Biochemist: How does an antibody cover a site where acidic and basic side chains sit side by side among hydrophobic patches? That is the problem posed by the HicA protein from Sphingobacteriaceae.

The target sequence is: MSLPLTNHTLEKLEQLLLAIGFKVRYEKGNFKTGSCLLEHNKIVVVNKFSNLEGKIAALITLIKQTNPDENLLDEKQRQFFHSLQQTELF

The starting antibody Fv is: VH: QVQLQQSGPRLVRPSQTLSLTCAISGDSLSKSDIIGSWIRQSPSRGLEWLGRTFPYFSELNDYAVSVKSRITVNPDTSRNQFTLQLNSVTPEDTALYYCARKLLPEYPDDEEIEYWGQGTLVTVSS VL: QSALTQPASVSGSPGQSITISCTGTSSDIGGYDDASWYQQHPDKAPKVLLYEVSKRPSGVSSRFSGSKSGNTASLTISGLQAEDQADYHCSSFAPNNPFVFGGGTKLTVL

Structure prediction before any mutation:
């Protein structure tokens, strides 16, 4: 199953991260998209200069490394979360 | 309302370290979604960005190439402030120094909100 | 680092429209939609007028508008007012050349 590389997909990933307890923040820089330091909060800083595919790939990679309480996810988000475990990253 | 208050010396001798402080009121540096920056202005060079700190993401801090070897920007979240240290100053470092604070946007299309301090004129001379 | 070129001065009369240019390269203005404009009155800190070429922060008059063509960003001030007399600075951000400012433009309202 391929994931559409659209702004809608990015928004779904952002909402899933928010439901898992992450703050998603955007800033310009010379760092790789998805670079983050979780010292006090679950925060990911996404590089604004990354293209849409790069942003999506970085957020999927982060989500696949999580082990959320799935009771915090609604049914659509839970299905989406599980579908991401089957997604092949390029 | 967010306000930035700058403090520090107005005269520094060549080869010394210039140290300036920017105190934030009306918001908290401990929120982790704030960037603190330093910018300077001189008649000969205009505005120059110097560097920024991501208080809880120090690996994301970056500095202008022209000063990278001499500059450090440090947060002090317990005092709700951040500092500029510029080593080995010369008269060419004479400028009006500004600090600025920016919120990290939650979404890519969110408004960028940026506040500037009042400026501190620093003269470097013997 | 690439320099951004602005005219040193421009002038206009109340009610007119004026445009200030900011020319960079394909590696900054031309390659990225991240040009910003700042207004600076005497003895005051710069204030953001526009970011990301054409976006206006809350509280900035719609008389200020921005555009980009090729390697040149433009600030247009319509309905010129005496209070618009100030210095105007452009800036760009690129991954390998962050936060570069132009030399500034002095606007005189006559």
């Amino acid at each position: 199953m391929s994931l559409p590389l659209t702004n809608h997909t990015l928004e779904k990933l952002e909402q899933l991260l928010l439901a898992i307890g992450f703050k998603v923040r955007y800033e310009k820089g010379n760092f790789k998209t998805g670079s983050c330091l979780l010292e006090h909060n679950k925060i990911v800083v996404v590089n604004k200069f990354s293209n849409l595919e790069g942003k999506i790939a970085a957020l999927i990679t982060l989500i696949k490394q999580t082990n959320p309480d799935e009771n915090l996810l609604d049914e659509k988000q839970r299905q989406f979360f599980h579908s991401l475990q089957q997604t092949e990253l390029f | 309302q967010v306000q930035l208050q700058q403090s520090g010396p107005r005269l520094v001798r060549p080869s010394q370290t210039l140290s300036l402080t920017c105190a934030i009121s009306g918001d908290s540096l401990s929120k982790s979604d704030i960037i603190g920056s330093w910018i300077r202005q001189s008649p000969s060079r205009g505005l120059e960005w110097l560097g920024r700190t991501f208080p809880y993401f120090s690996e994301l801090n970056d500095y202008a190439v022209s000063v990278k070897s001499r500059i450090t920007v440090n947060p002090d979240t317990s005092r709700n402030q951040f500092t500029l240290q510029l080593n080995s100053v010369t008269p060419e470092d004479t400028a009006l120094y500004y600090c600025a604070r920016k919120l990290l946007p939650e979404y890519p299309d969110d408004e960028e909100i940026e506040y500037w301090g009042q400026g501190t004129l620093v003269t470097v001379s013997s | 680092q690439s320099a951004l070129t602005q005219p040193a001065s421009v002038s206009g009369s109340p009610g007119q429209s004026i445009t200030i240019s900011c020319t960079g390269t394909s590696s900054d203005i031309g390659g990225y939609d991240d040009a910003s404009w700042y207004q600076q009155h005497p003895d005051k800190a710069p204030k953001v007028l526009l970011y990301e070429v054409s976006k206006r922060p809350s509280g900035v008059s719609s008389r200020f508008s921005g555009s980009k063509s090729g390697n040149t960003a433009s600030l247009t001030i319509s309905g010129l007012q005496a209070e618009d007399q100030a210095d105007y600075h452009c800036s760009s951000f690129a991954p390998n050349n962050p936060f570069v400012f132009g030399g500034g433009t002095k606007l005189t309202v006559l």

Structural biologist: Every structure here is computed, and every effect rests on a prediction model's interface score rather than a measurement. Numbering runs sequentially along each chain, with binder residues marked heavy or light.

Biochemist: What comes of the trial with light F93V and N96Q, both in CDR-L3?

Structural biologist: They are predicted to be harmless, and the start remains the working design. The smaller valine still touches target K28 and F49 but loses G29. Light N96 only grazes target N30, so little is given up when glutamine finds no lasting partner.

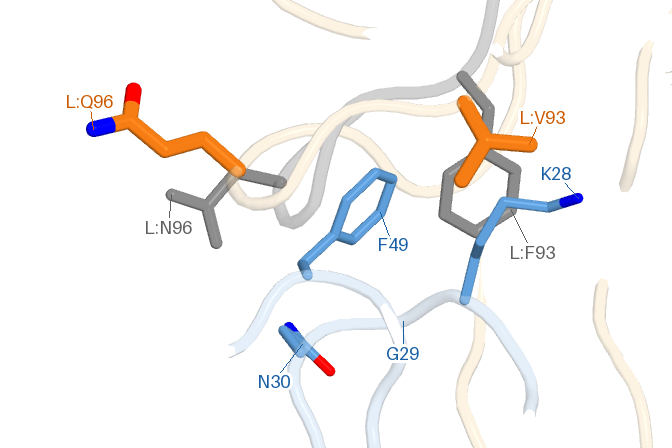
Light F93V and N96Q beside target K28, G29, N30 and F49, with old side chains gray, new ones orange and target residues blue. In every panel, a dashed line is a polar contact in that particular model; the discussion ignores those that don't recur across predictions.

Biochemist: And heavy Y56T in CDR-H2 with heavy E106M in CDR-H3?

Structural biologist: Predicted affinity is about unchanged, and neither is kept. Threonine brushes target L38, where tyrosine has no stable contact. Methionine trades the glutamate's contact with target R25 for the hydrophobic L18, perhaps an even exchange.

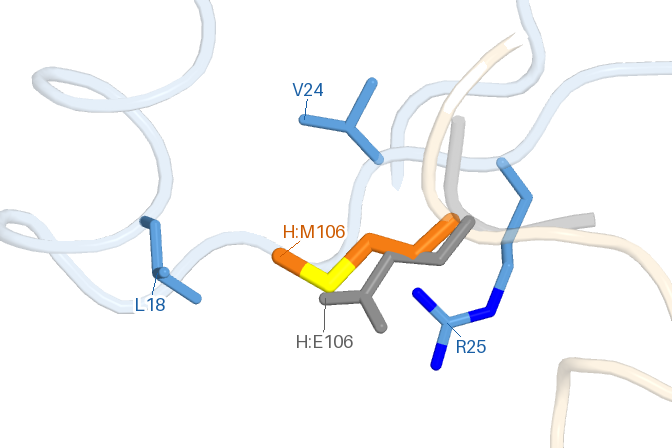
Heavy E106M with target L18, V24 and R25.

Biochemist: What about heavy F54R in CDR-H2 and heavy Y107W in CDR-H3?

Structural biologist: The pair is predicted to impair binding and is dropped. Arginine replaces ring packing against target E27 with a salt bridge. Tryptophan lies against target E14 and Q15 but loses the tyrosine's hydrogen bond to Q15. Heavy R52 and K102 already pair with target E27, so another positive charge may crowd them, though either mutation could be responsible.

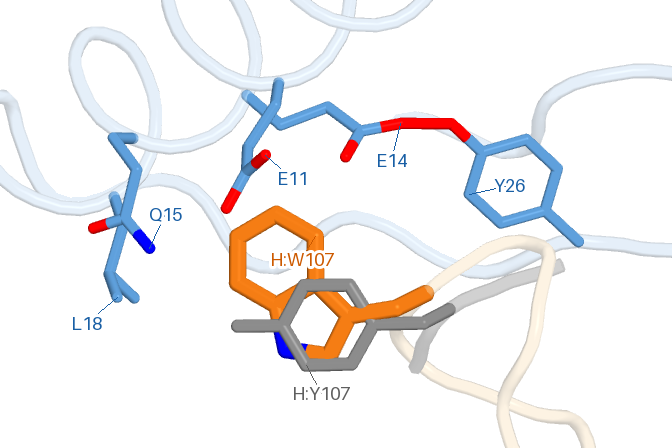
Heavy Y107W with target E11, E14, Q15, L18 and Y26.

Biochemist: How do heavy Y56K and E106T fare?

Structural biologist: They are predicted to be helpful, and both enter the working design. Threonine keeps the contact with target R25 and adds a hydrogen bond, while lysine only skims target L38 and N41. Heavy Y107 also gains a backbone hydrogen bond to target V24. A short polar residue may seat CDR-H3 better along this strand, but its effect is not isolated.

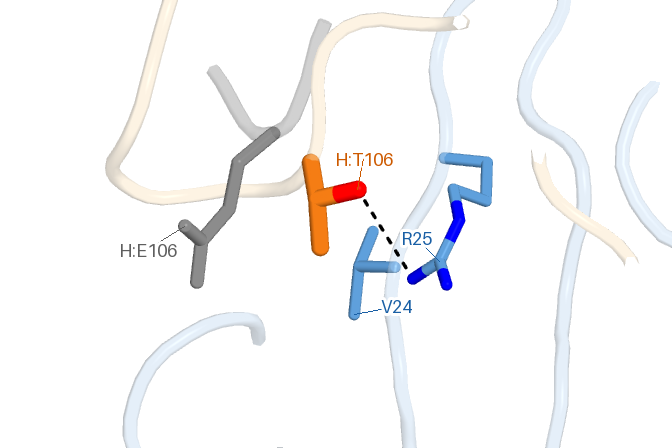
Heavy E106T with target V24 and R25.

Biochemist: What happens with heavy S32R in CDR-H1 and heavy Y107D?

Structural biologist: Predicted affinity decreases sharply, so the working design stands. Arginine loses the serine's faint contacts with target R25 and I43. Aspartate gives up the tyrosine's packing against target E14 and Q15 and its backbone bond to V24. A negative charge probably suits that acidic helix poorly.

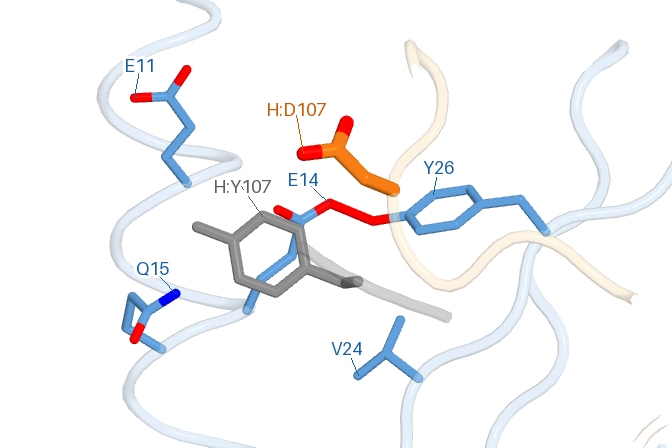
Heavy Y107D with target E11, E14, Q15, V24 and Y26.

Biochemist: And heavy R52S in CDR-H2 with heavy P105E in CDR-H3?

Structural biologist: They are predicted to be very harmful and are discarded. The binder cannot be placed reliably, so its new contacts are unknown. In the working design, the arginine pairs with target E27 and hydrogen-bonds to the K28 backbone, which serine is probably too short to do. The proline lightly touches target V24 to Y26 and may stiffen its loop.

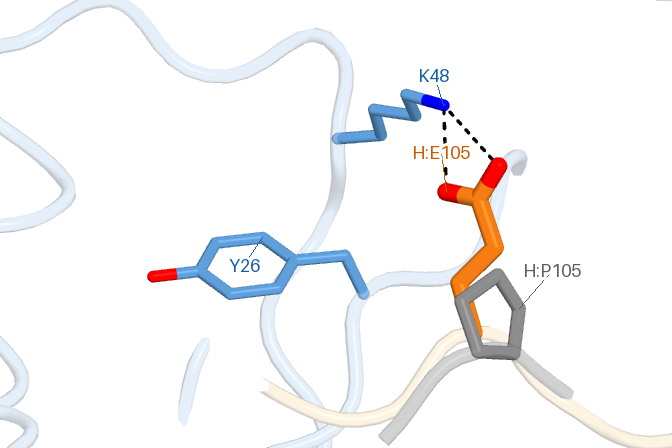
Heavy P105E with target Y26 and K48.

Biochemist: What of light Y32I in CDR-L1 and light F99N in CDR-L3?

Structural biologist: This variant is predicted to bind more weakly and is set aside. Isoleucine, like tyrosine, rests on target F49, but asparagine loses the phenylalanine's contact with target K28. Either ring may matter, since aromatics offer broad surfaces to both phenylalanine and the hydrocarbon stem of lysine.

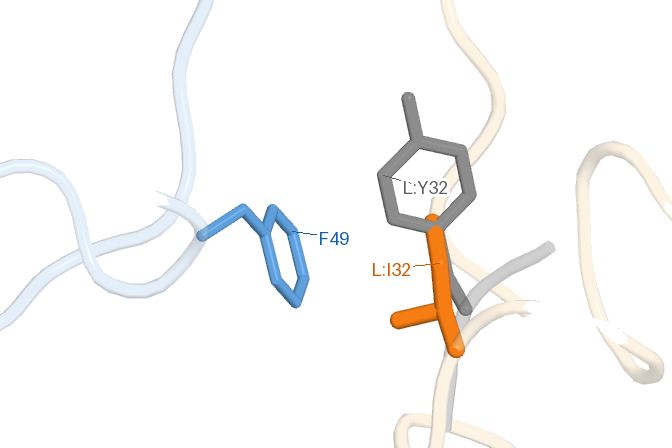
Light Y32I with target F49.

Biochemist: How about heavy L104M and Y107R, both in CDR-H3?

Structural biologist: Predicted affinity increases, and both are carried forward. Methionine keeps the leucine's contacts with target R25 and E27 and also reaches V45. Arginine gives up the backbone bond to target V24 but forms salt bridges with E11 and E14, while heavy P108 settles against target Y26 and K55. Charge pairing and added packing could both contribute.

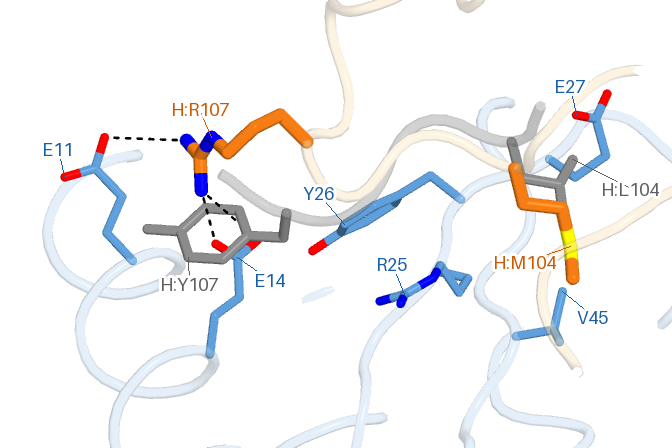
Heavy Y107R and L104M with target E11, E14, R25, Y26, E27 and V45, the old binder laid onto the new pose.

Biochemist: What does heavy S32R do alongside light P95G in CDR-L3?

Structural biologist: The combination is predicted to be harmless, but is not adopted. Arginine loses the serine's contact with target I43. Glycine swaps the proline's packing against target N30 and F49 for a backbone hydrogen bond to N30. Tolerance of heavy S32R here suggests that heavy Y107D drives the loss when those two are paired.

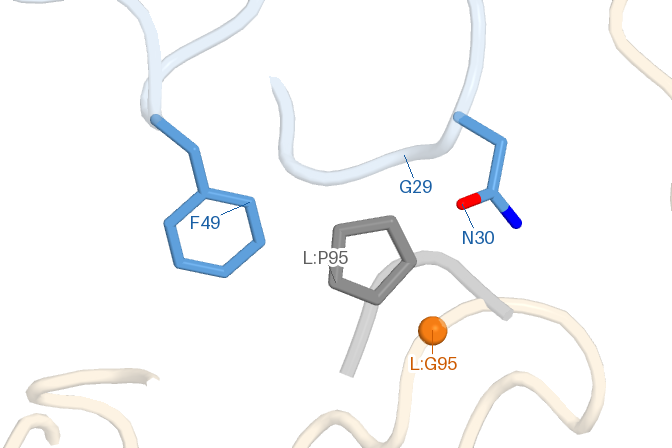
Light P95G with target G29, N30 and F49.

Biochemist: And heavy D33I in CDR-H1 with heavy F57Y in CDR-H2?

Structural biologist: That variant is inferior by the score and is not kept. Isoleucine still touches target R25 but cannot make the aspartate's salt bridge. Tyrosine shifts from target L37 and N41 toward C36, L38 and V45, and hydrogen-bonds to the I43 backbone. The missing salt bridge is a plausible cause, though the tyrosine may share the blame.

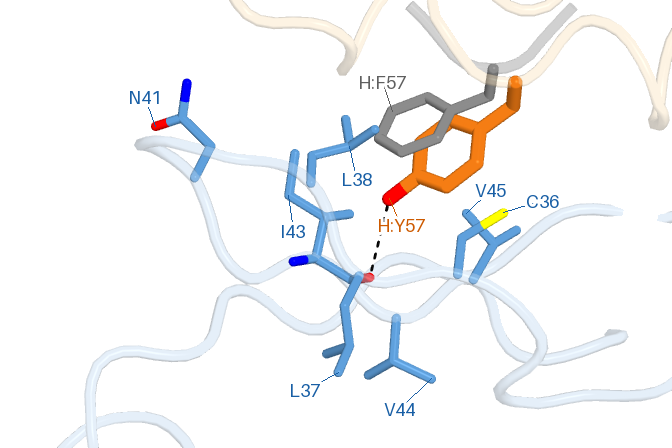
Heavy F57Y with target C36, L37, L38, N41, I43 and V45.

Biochemist: What follows from heavy M104L and R107S?

Structural biologist: They are predicted to be harmful, so methionine and arginine stay. Leucine no longer reaches target V45, and serine merely grazes target Y26, leaving E11 and E14 without their salt bridges. This trial cannot separate the two losses.

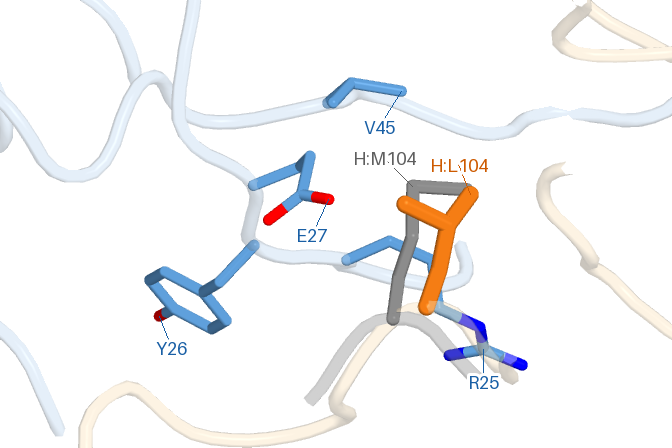
Heavy M104L with target R25, Y26, E27 and V45.

Biochemist: What about heavy S32G and F57V?

Structural biologist: They are predicted to improve binding and join the working design. Glycine loosens the contact with target I43, and valine sits on target L38 instead of L37, N41 and I43. Meanwhile, heavy K31 gains a backbone hydrogen bond to target K23, heavy K56 meets target N41, and heavy E111 pairs with target K28. Smaller side chains may let the loops settle better.

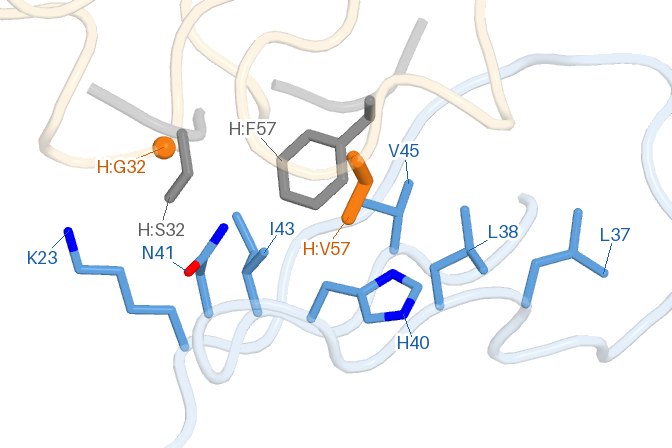
Heavy F57V and S32G with target K23, L37, L38, N41 and I43.

Biochemist: How does heavy R107V fare with light D34W in CDR-L1?

Structural biologist: Predicted affinity decreases, and both are rejected. Valine loses the salt bridges to target E11 and E14. Tryptophan spreads over target K28, K48 and F49 but forfeits the aspartate's salt bridge to K28. The extra packing apparently cannot repay the lost charge pairs.

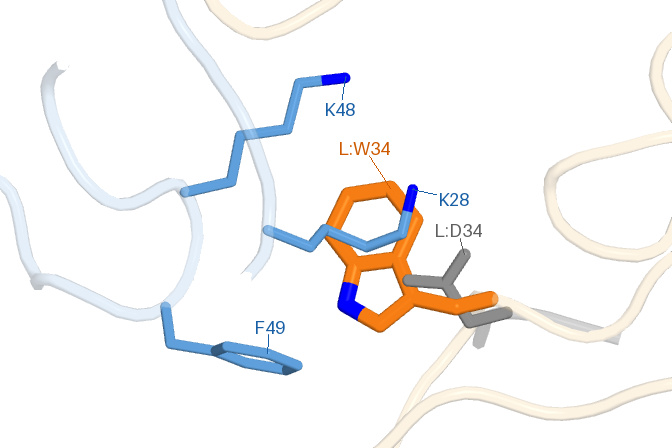
Light D34W with target K28, K48 and F49.

Biochemist: And heavy F54R with light Y32N?

Structural biologist: The variant is predicted to bind far more weakly and is dropped. Arginine hardly reaches target E27 and K28, whereas phenylalanine lies against E27. Asparagine still meets target F49, but with a small polar group. Both positions also lose their rings in earlier unfavorable trials, though neither changes alone.

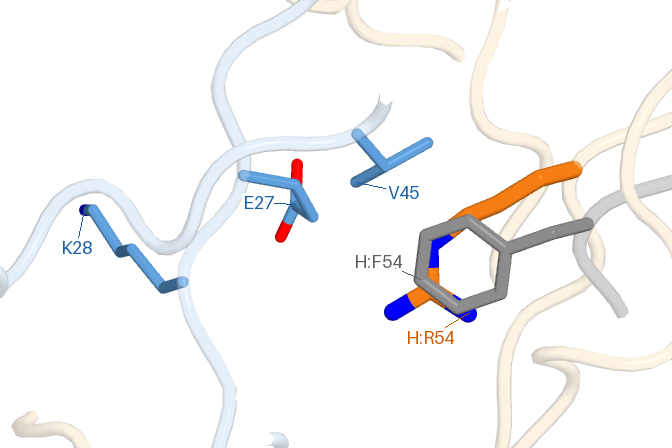
Heavy F54R with target E27, K28 and V45.

Biochemist: What about heavy R107S with light F93K?

Structural biologist: They are predicted to impair binding, leaving the working design unchanged. Serine again loses the salt bridges to target E11 and E14. Lysine keeps target G29 and F49 and hydrogen-bonds to N30, but loses contact with K28, possibly through repulsion.

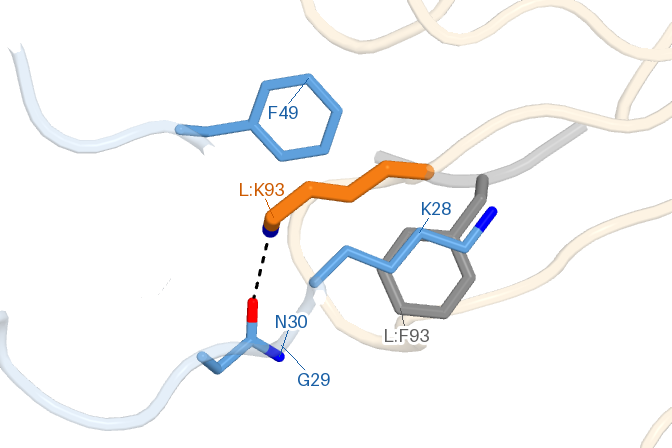
Light F93K with target K28, G29, N30 and F49.

Biochemist: Which design ranks highest overall?

Structural biologist: The one carrying heavy S32G, Y56K, F57V, L104M, E106T and Y107R. It is far superior to the start by the score, and its interface is predicted with moderate confidence.

Its sequence is: VH: QVQLQQSGPRLVRPSQTLSLTCAISGDSLSKGDIIGSWIRQSPSRGLEWLGRTFPKVSELNDYAVSVKSRITVNPDTSRNQFTLQLNSVTPEDTALYYCARKLMPTRPDDEEIEYWGQGTLVTVSS VL: QSALTQPASVSGSPGQSITISCTGTSSDIGGYDDASWYQQHPDKAPKVLLYEVSKRPSGVSSRFSGSKSGNTASLTISGLQAEDQADYHCSSFAPNNPFVFGGGTKLTVL

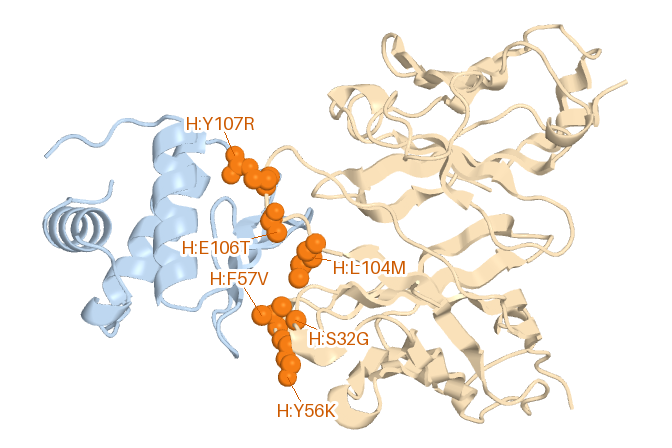
The whole final complex, with the target pale blue, the binder pale orange and side chains that differ from the start as orange spheres.

Biochemist: So what does this target want from a binder?

Structural biologist: The predictions favor matching charges patch by patch. Heavy R107 faces target E11 and E14, and heavy R52 and K102 meet target E27. Acids answer the basic residues: heavy D33 for target R25, light D34 for target K28, light E52 for target K48, and heavy E111 for both lysines.

Around those pairs, they favor rings: heavy F54 against target E27, light Y32 and F93 against target F49, and probably light F99. Flexible heavy M104 and short, polar heavy T106 appear to suit the strand carrying target R25. Heavy G32 and V57 favor modest size, with heavy K56 nearby.

They argue against an acidic or small residue at heavy 107, arginine at heavy 54, trading salt bridges for hydrophobic bulk, and replacing heavy R52 and P105 together. Because the mutations come in pairs, each single-position preference remains an inference.